Variants of a minibinder against a bacterial CobQ/CobB/MinD/ParA domain protein

The starting design is a 90-residue minibinder that lays its beta strands across a helix, a loop and a strand of its target, a bacterial CobQ/CobB/MinD/ParA nucleotide binding domain-containing protein.

Target sequence: MKTILVCNQKGGVGKSLVADEIAFSFERSGIPTSFYDLDAQGGTLHKTREVDGAEVAVVDTPGALQEALADWLKEADVVVIPTRTTSRDIEPLMRMRKAVFKHSRAKIVYVMNGWNRFKASRDFMEWFGGLAGDQTVVMLPQSEAFVQAGAGEQSVVEYDRRGKAAKATLSMVNTVREIAGFPAE

Starting design: MKKRYVKEAAGFKLEIVAQLSDPERGIVVVVIYTGDDVIRLVFFYNPETGEMEAQSISNMYRIFGLPDEEIIEVAKELAEKFKKAIEEAQ

The binder's Lys2 and Arg4 form salt bridges with target Glu126, its Glu15 with target Arg122, and its Arg25 with target Asp134. Binder Val31, Tyr33 and Val38 cover a largely nonpolar patch around target Trp115, Met125 and Met139, while binder Arg40 hydrogen bonds to the target backbone. All structures and outcomes here come from computation, not experiment. Each candidate is made from the template, meaning the best design so far.

The first candidate carries R40K, and it is predicted to bind far more weakly than the template. From strand 4, the arginine hydrogen bonds to the backbone of target Gly129, Gly133 and Gln135. With lysine, the binder cannot be placed reliably, perhaps because in this template a single amine cannot stand in for the broad guanidinium group.

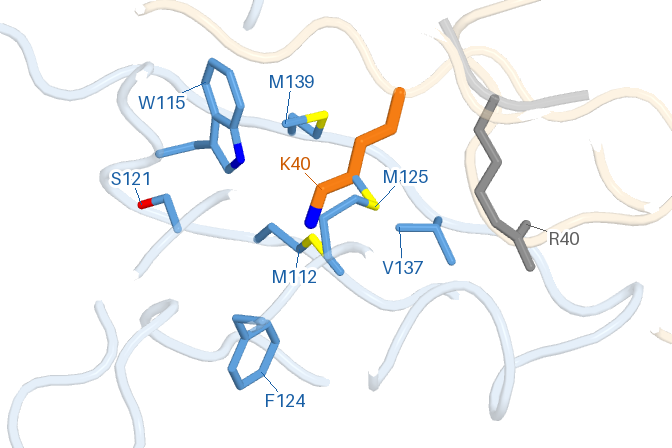
R40K laid onto the earlier pose, with the old side chain gray, the new one orange and target residues, including Trp115, Met125 and Val137, blue. Each close-up shows one of several predicted models, with close polar atoms joined by dashes; only those that persist from model to model count as bonds in the text.

R25Q with S58Q is likely a large setback. The loop arginine pairs with target Asp134, and the strand 5 serine only brushes target Thr175 and Glu178. The variant's position is uncertain. Losing the salt bridge is a plausible cause, though the two changes are not separated.

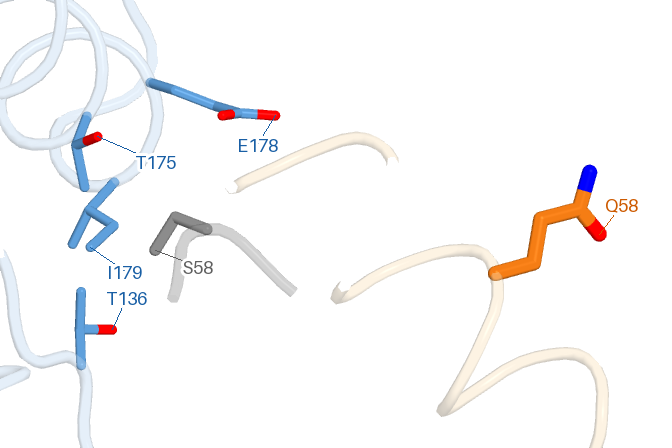
S58Q laid onto the earlier pose, near target Thr175 and Glu178.

Against the target, the candidate with E8Y and Y33F is modelled to perform far worse than the template. Binder Glu8, on strand 1, has no lasting target contact, while binder Tyr33, on strand 3, rests against target Trp115 and Arg122. No dependable complex emerges to show which change matters.

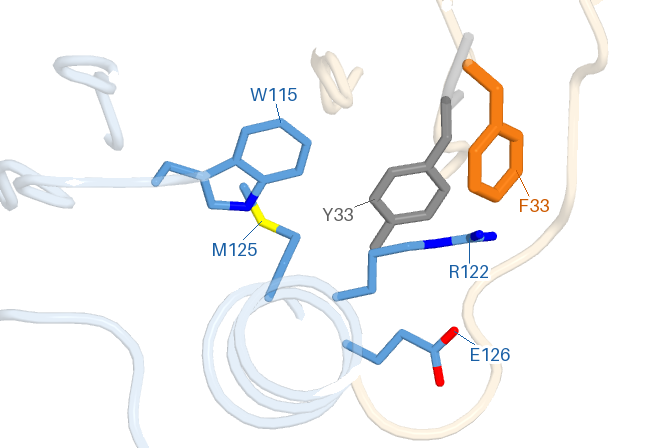
Y33F laid onto the earlier pose, beside target Trp115, Arg122 and Met125.

The Y61R variant and the template are predicted to bind about equally. The loop tyrosine lies against target Val137 and Val138 and hydrogen bonds to the backbone of the former. Arginine finds no regular partner, and the binder shifts, which may offset the loss. The template stays.

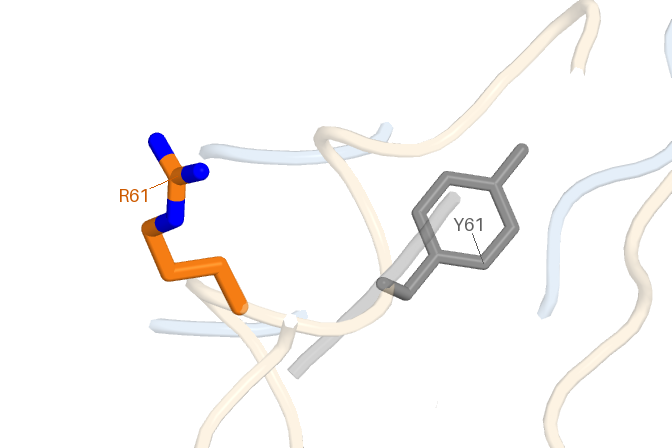
Y61R, with the old binder laid onto the new pose.

Q19K with R40S is likely a major step back. The strand 2 glutamine hydrogen bonds to the backbone of target Glu126, and serine is probably too short to replace the arginine's backbone bonds. Either loss could explain why the model is unsure where this binder sits.

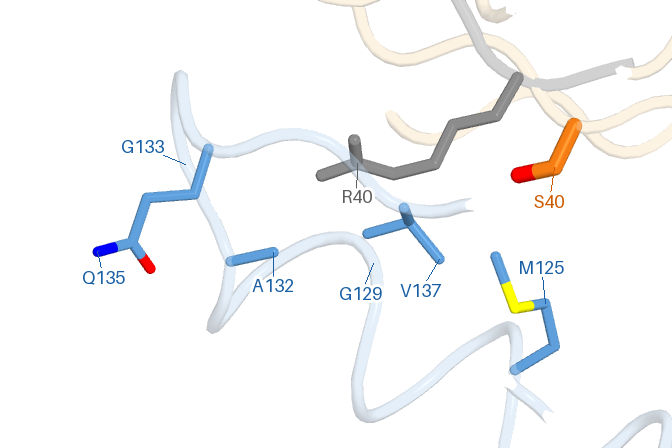
R40S among target Gly129, Gly133, Gln135 and Val137.

R4H performs far worse than the template in the prediction. Histidine is shorter than arginine and mostly neutral, so it probably cannot sustain the salt bridge from strand 1 to target Glu126. No clear binding arrangement remains.

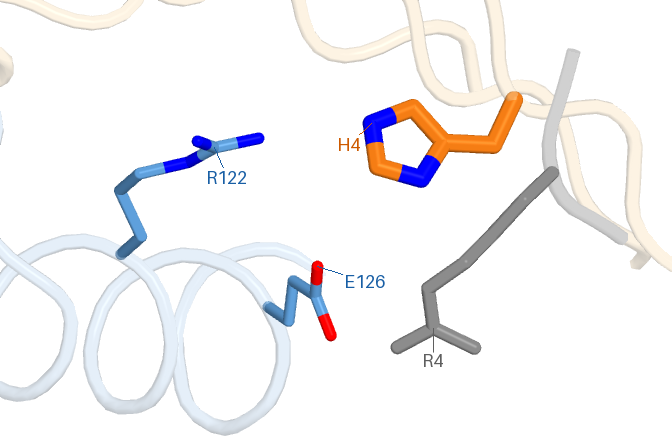
R4H laid onto the earlier pose, near target Arg122 and Glu126.

With R25F, computed binding is much weaker than the template's. Phenylalanine offers no charge to target Asp134, and the complex becomes poorly defined. This single change strengthens the suspicion that the loop's salt bridge matters.

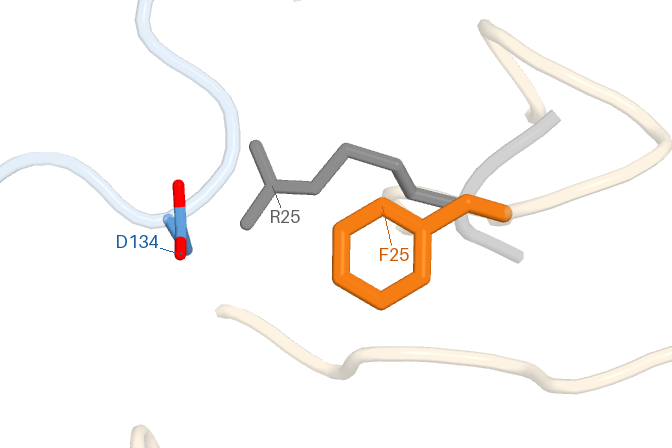
R25F laid onto the earlier pose, beside target Asp134.

V30M with Y33F is likely a large setback. Both lie on strand 3, where the valine makes no sustained target contact, and the variant has no trustworthy placement. Since side chains alternate along a strand, methionine might crowd the binder's own core, but the contacts cannot establish that.

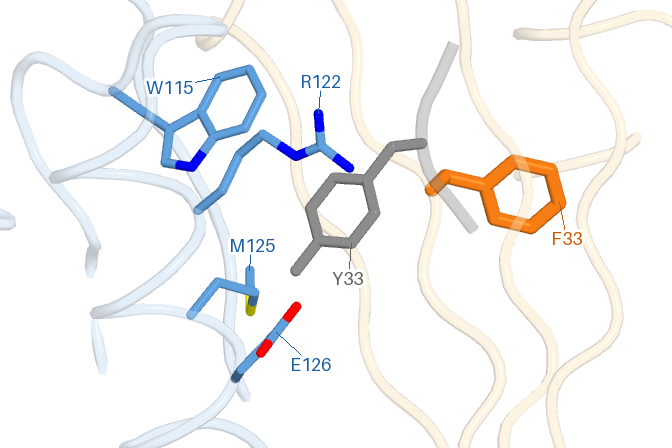
Y33F laid onto the earlier pose, with target Trp115, Arg122, Met125 and Glu126.

Y33F alone is predicted to perform better than the template. The ring keeps target Trp115 and Arg122 and adds Met125, suggesting that this patch suits a ring without the hydroxyl. Elsewhere, binder Val29 meets target Gly130, binder Arg40 meets target Met125, and binder Ser58 hydrogen bonds to the backbone of target Val137. The earlier losses therefore seem to involve E8Y and V30M, alone or in combination with this change. Y33F enters the template.

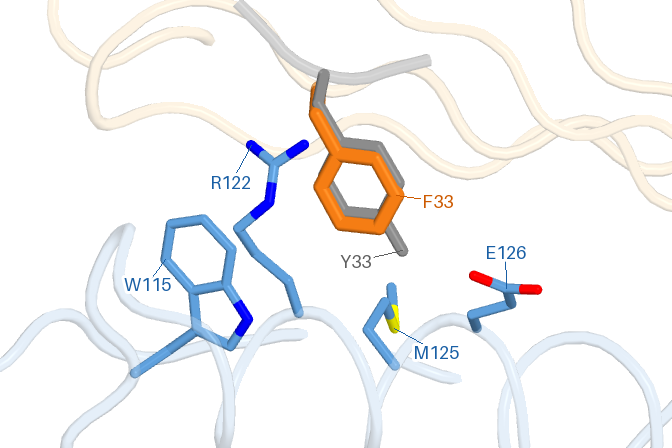
Y33F beside target Trp115, Arg122 and Met125.

The candidate with F33Y and Q55N is expected to bind far more weakly than this template. It restores the hydroxyl and shortens a strand 5 glutamine that grazes target Asp134, leaving the binder's position unresolved. The reversal probably contributes, but the share due to Q55N is unknown.

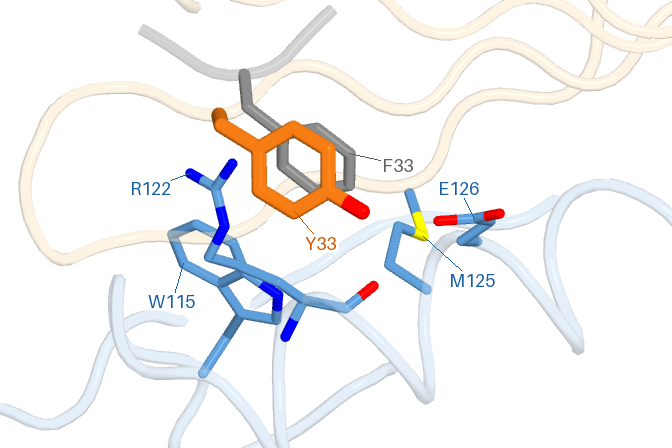
F33Y laid onto the earlier pose, beside target Trp115, Arg122 and Met125.

I63D is likely an improvement. The loop isoleucine has no consistent partner, whereas aspartate just reaches target Lys167 and Leu170. A negative charge near the lysine may help, although such light contact is thin evidence. The change is carried forward.

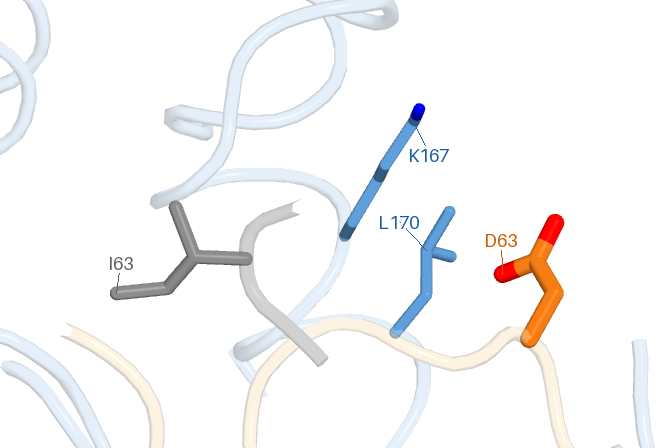
I63D near target Lys167 and Leu170, with the old binder laid onto the new pose.

E15Y performs on par with the template in the model. On strand 2, a salt bridge to target Arg122 gives way to a glancing contact, so that charge pair seems dispensable here. The template keeps glutamate.

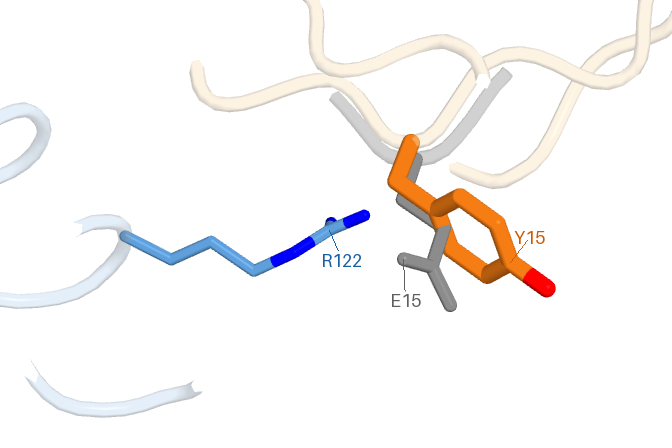
E15Y beside target Arg122.

With F44R and N59L, the variant is predicted to bind more tightly than the template. On strand 4, a phenylalanine lying against target Asp134 becomes an arginine that forms a salt bridge with it, a more natural match for a carboxylate. The loop leucine, like the asparagine, only skims target Met139 and Ser171. Neither change is tested alone, so the credit stays with the pair, and both are kept.

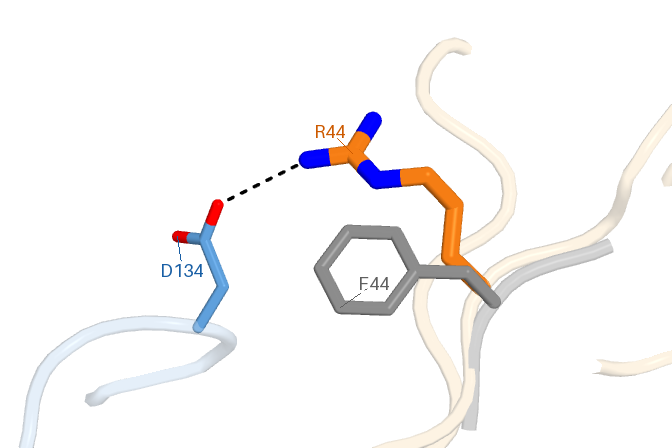
F44R beside target Asp134.

R25K with M60P is likely a setback. Lysine keeps the charge but loses the bridge to target Asp134. The loop methionine spreads over target Trp115, Met139, Leu140 and Pro141, of which proline retains only Met139, and binder Arg40 also parts from target Met125. Shorter reach at either changed position could be responsible, and neither change is kept.

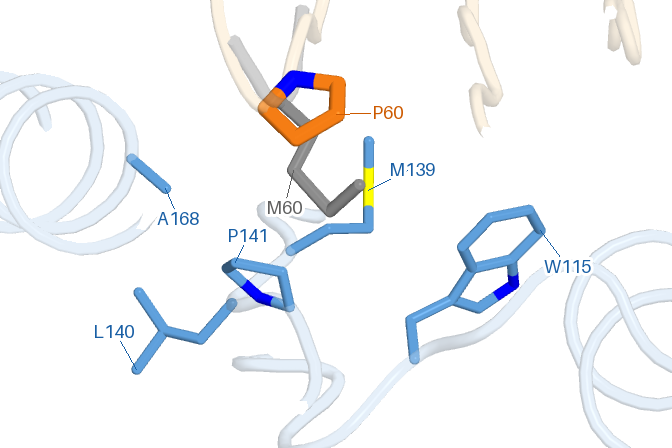
M60P among target Trp115, Met139, Leu140 and Pro141.

The candidate with R62P and F64E is computed to perform about as well as the template. Within this binder loop, proline sits more snugly against target Ser171 than arginine does, while position 64 has no stable target contact before or after. The template is unchanged.

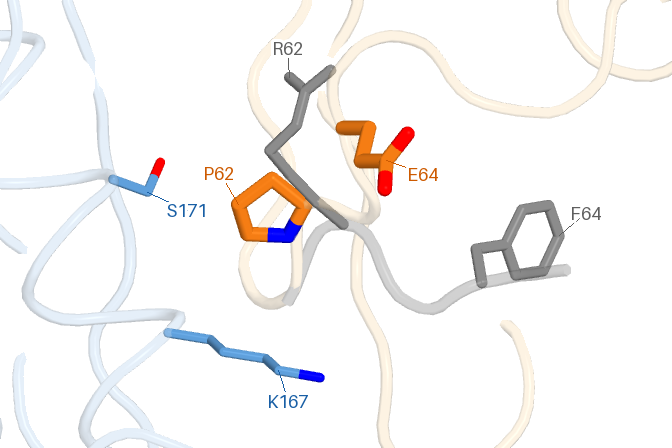
R62P and F64E with target Lys167 and Ser171.

With D63I and F64E, predicted binding is tighter than the template's. The aspartate, which by now forms a salt bridge with target Lys167, is removed, and neither new side chain holds a target contact. Nearby, binder Met60 gains a backbone-to-backbone hydrogen bond with target Ala168, and binder Tyr61 trades target Pro141 and Ala168 for Lys167. Direct contacts do not explain the gain, though moving the negative charge along may let the loop settle better. Both changes enter the template.

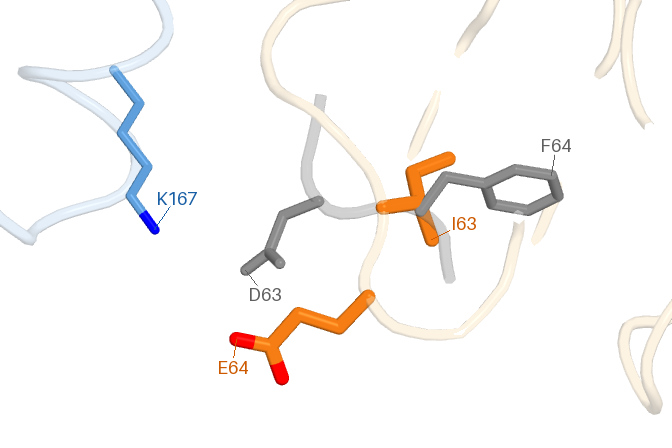
D63I and F64E with target Lys167.

R40K, made on this template, is likely a wash. Lysine keeps the backbone bonds to target Gly133 and Gln135, loses the one to Gly129, and lies against target Met125, Gly129 and Val137. The same change is very costly in the starting design, so an interface better supported elsewhere may be more forgiving. Arginine stays.

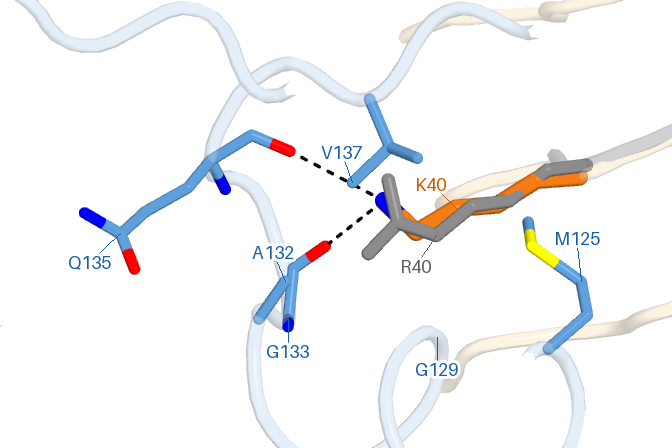
R40K among target Met125, Gly129, Gly133 and Gln135.

Against the target, V38I is modelled to perform on par with the template. The larger strand 4 side chain meets the same target residues, Trp115, Met125 and Met139, while binder Phe33 loses its contact with Met125. The extra methyl group may simply redistribute the packing, and valine stays.

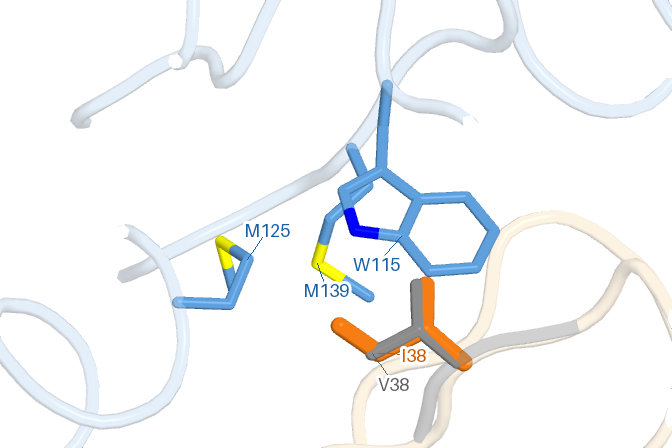
V38I beside target Trp115, Met125 and Met139.

The best design overall is the template reached with D63I and F64E. It differs from the start by Y33F, F44R, N59L and F64E, and is predicted to bind far better, with a confidently modelled interface.

Final design: MKKRYVKEAAGFKLEIVAQLSDPERGIVVVVIFTGDDVIRLVFRYNPETGEMEAQSISLMYRIEGLPDEEIIEVAKELAEKFKKAIEEAQ

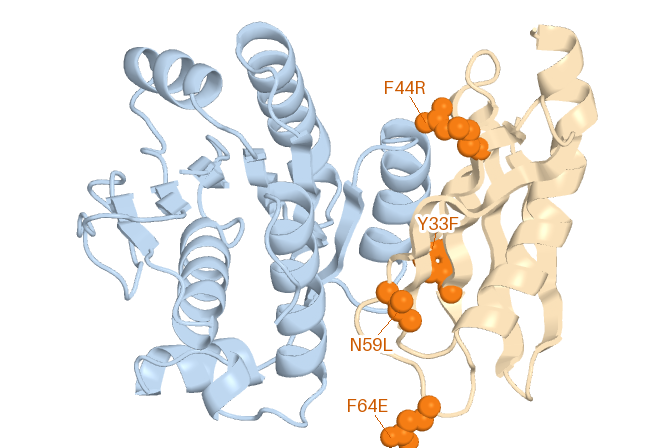
The whole final complex, with the target pale blue, the binder pale orange and the side chains that differ from the start as orange spheres.

The predictions favor a binder that meets this target's acids with long, positive side chains: Lys2 and Arg4 for target Glu126, and Arg25 and Arg44 for target Asp134. Binder position 40 needs a long hydrogen bond donor for the target backbone around Gly133, with arginine the safer choice and lysine tolerated only in the improved setting. The target's Trp115, Met125 and Met139 suit nonpolar partners, namely phenylalanine at binder position 33, valine or isoleucine at 38, and methionine at 60.

The predictions argue against replacing binder Arg4 or Arg25 and against restoring the hydroxyl at position 33. Serine at 40 and proline at 60 also look unfavorable, though each appears only alongside another change. Binder positions 15 and 61 to 64 allow more freedom, and changes in that loop are best judged together, since its direct contacts are a poor guide to predicted binding.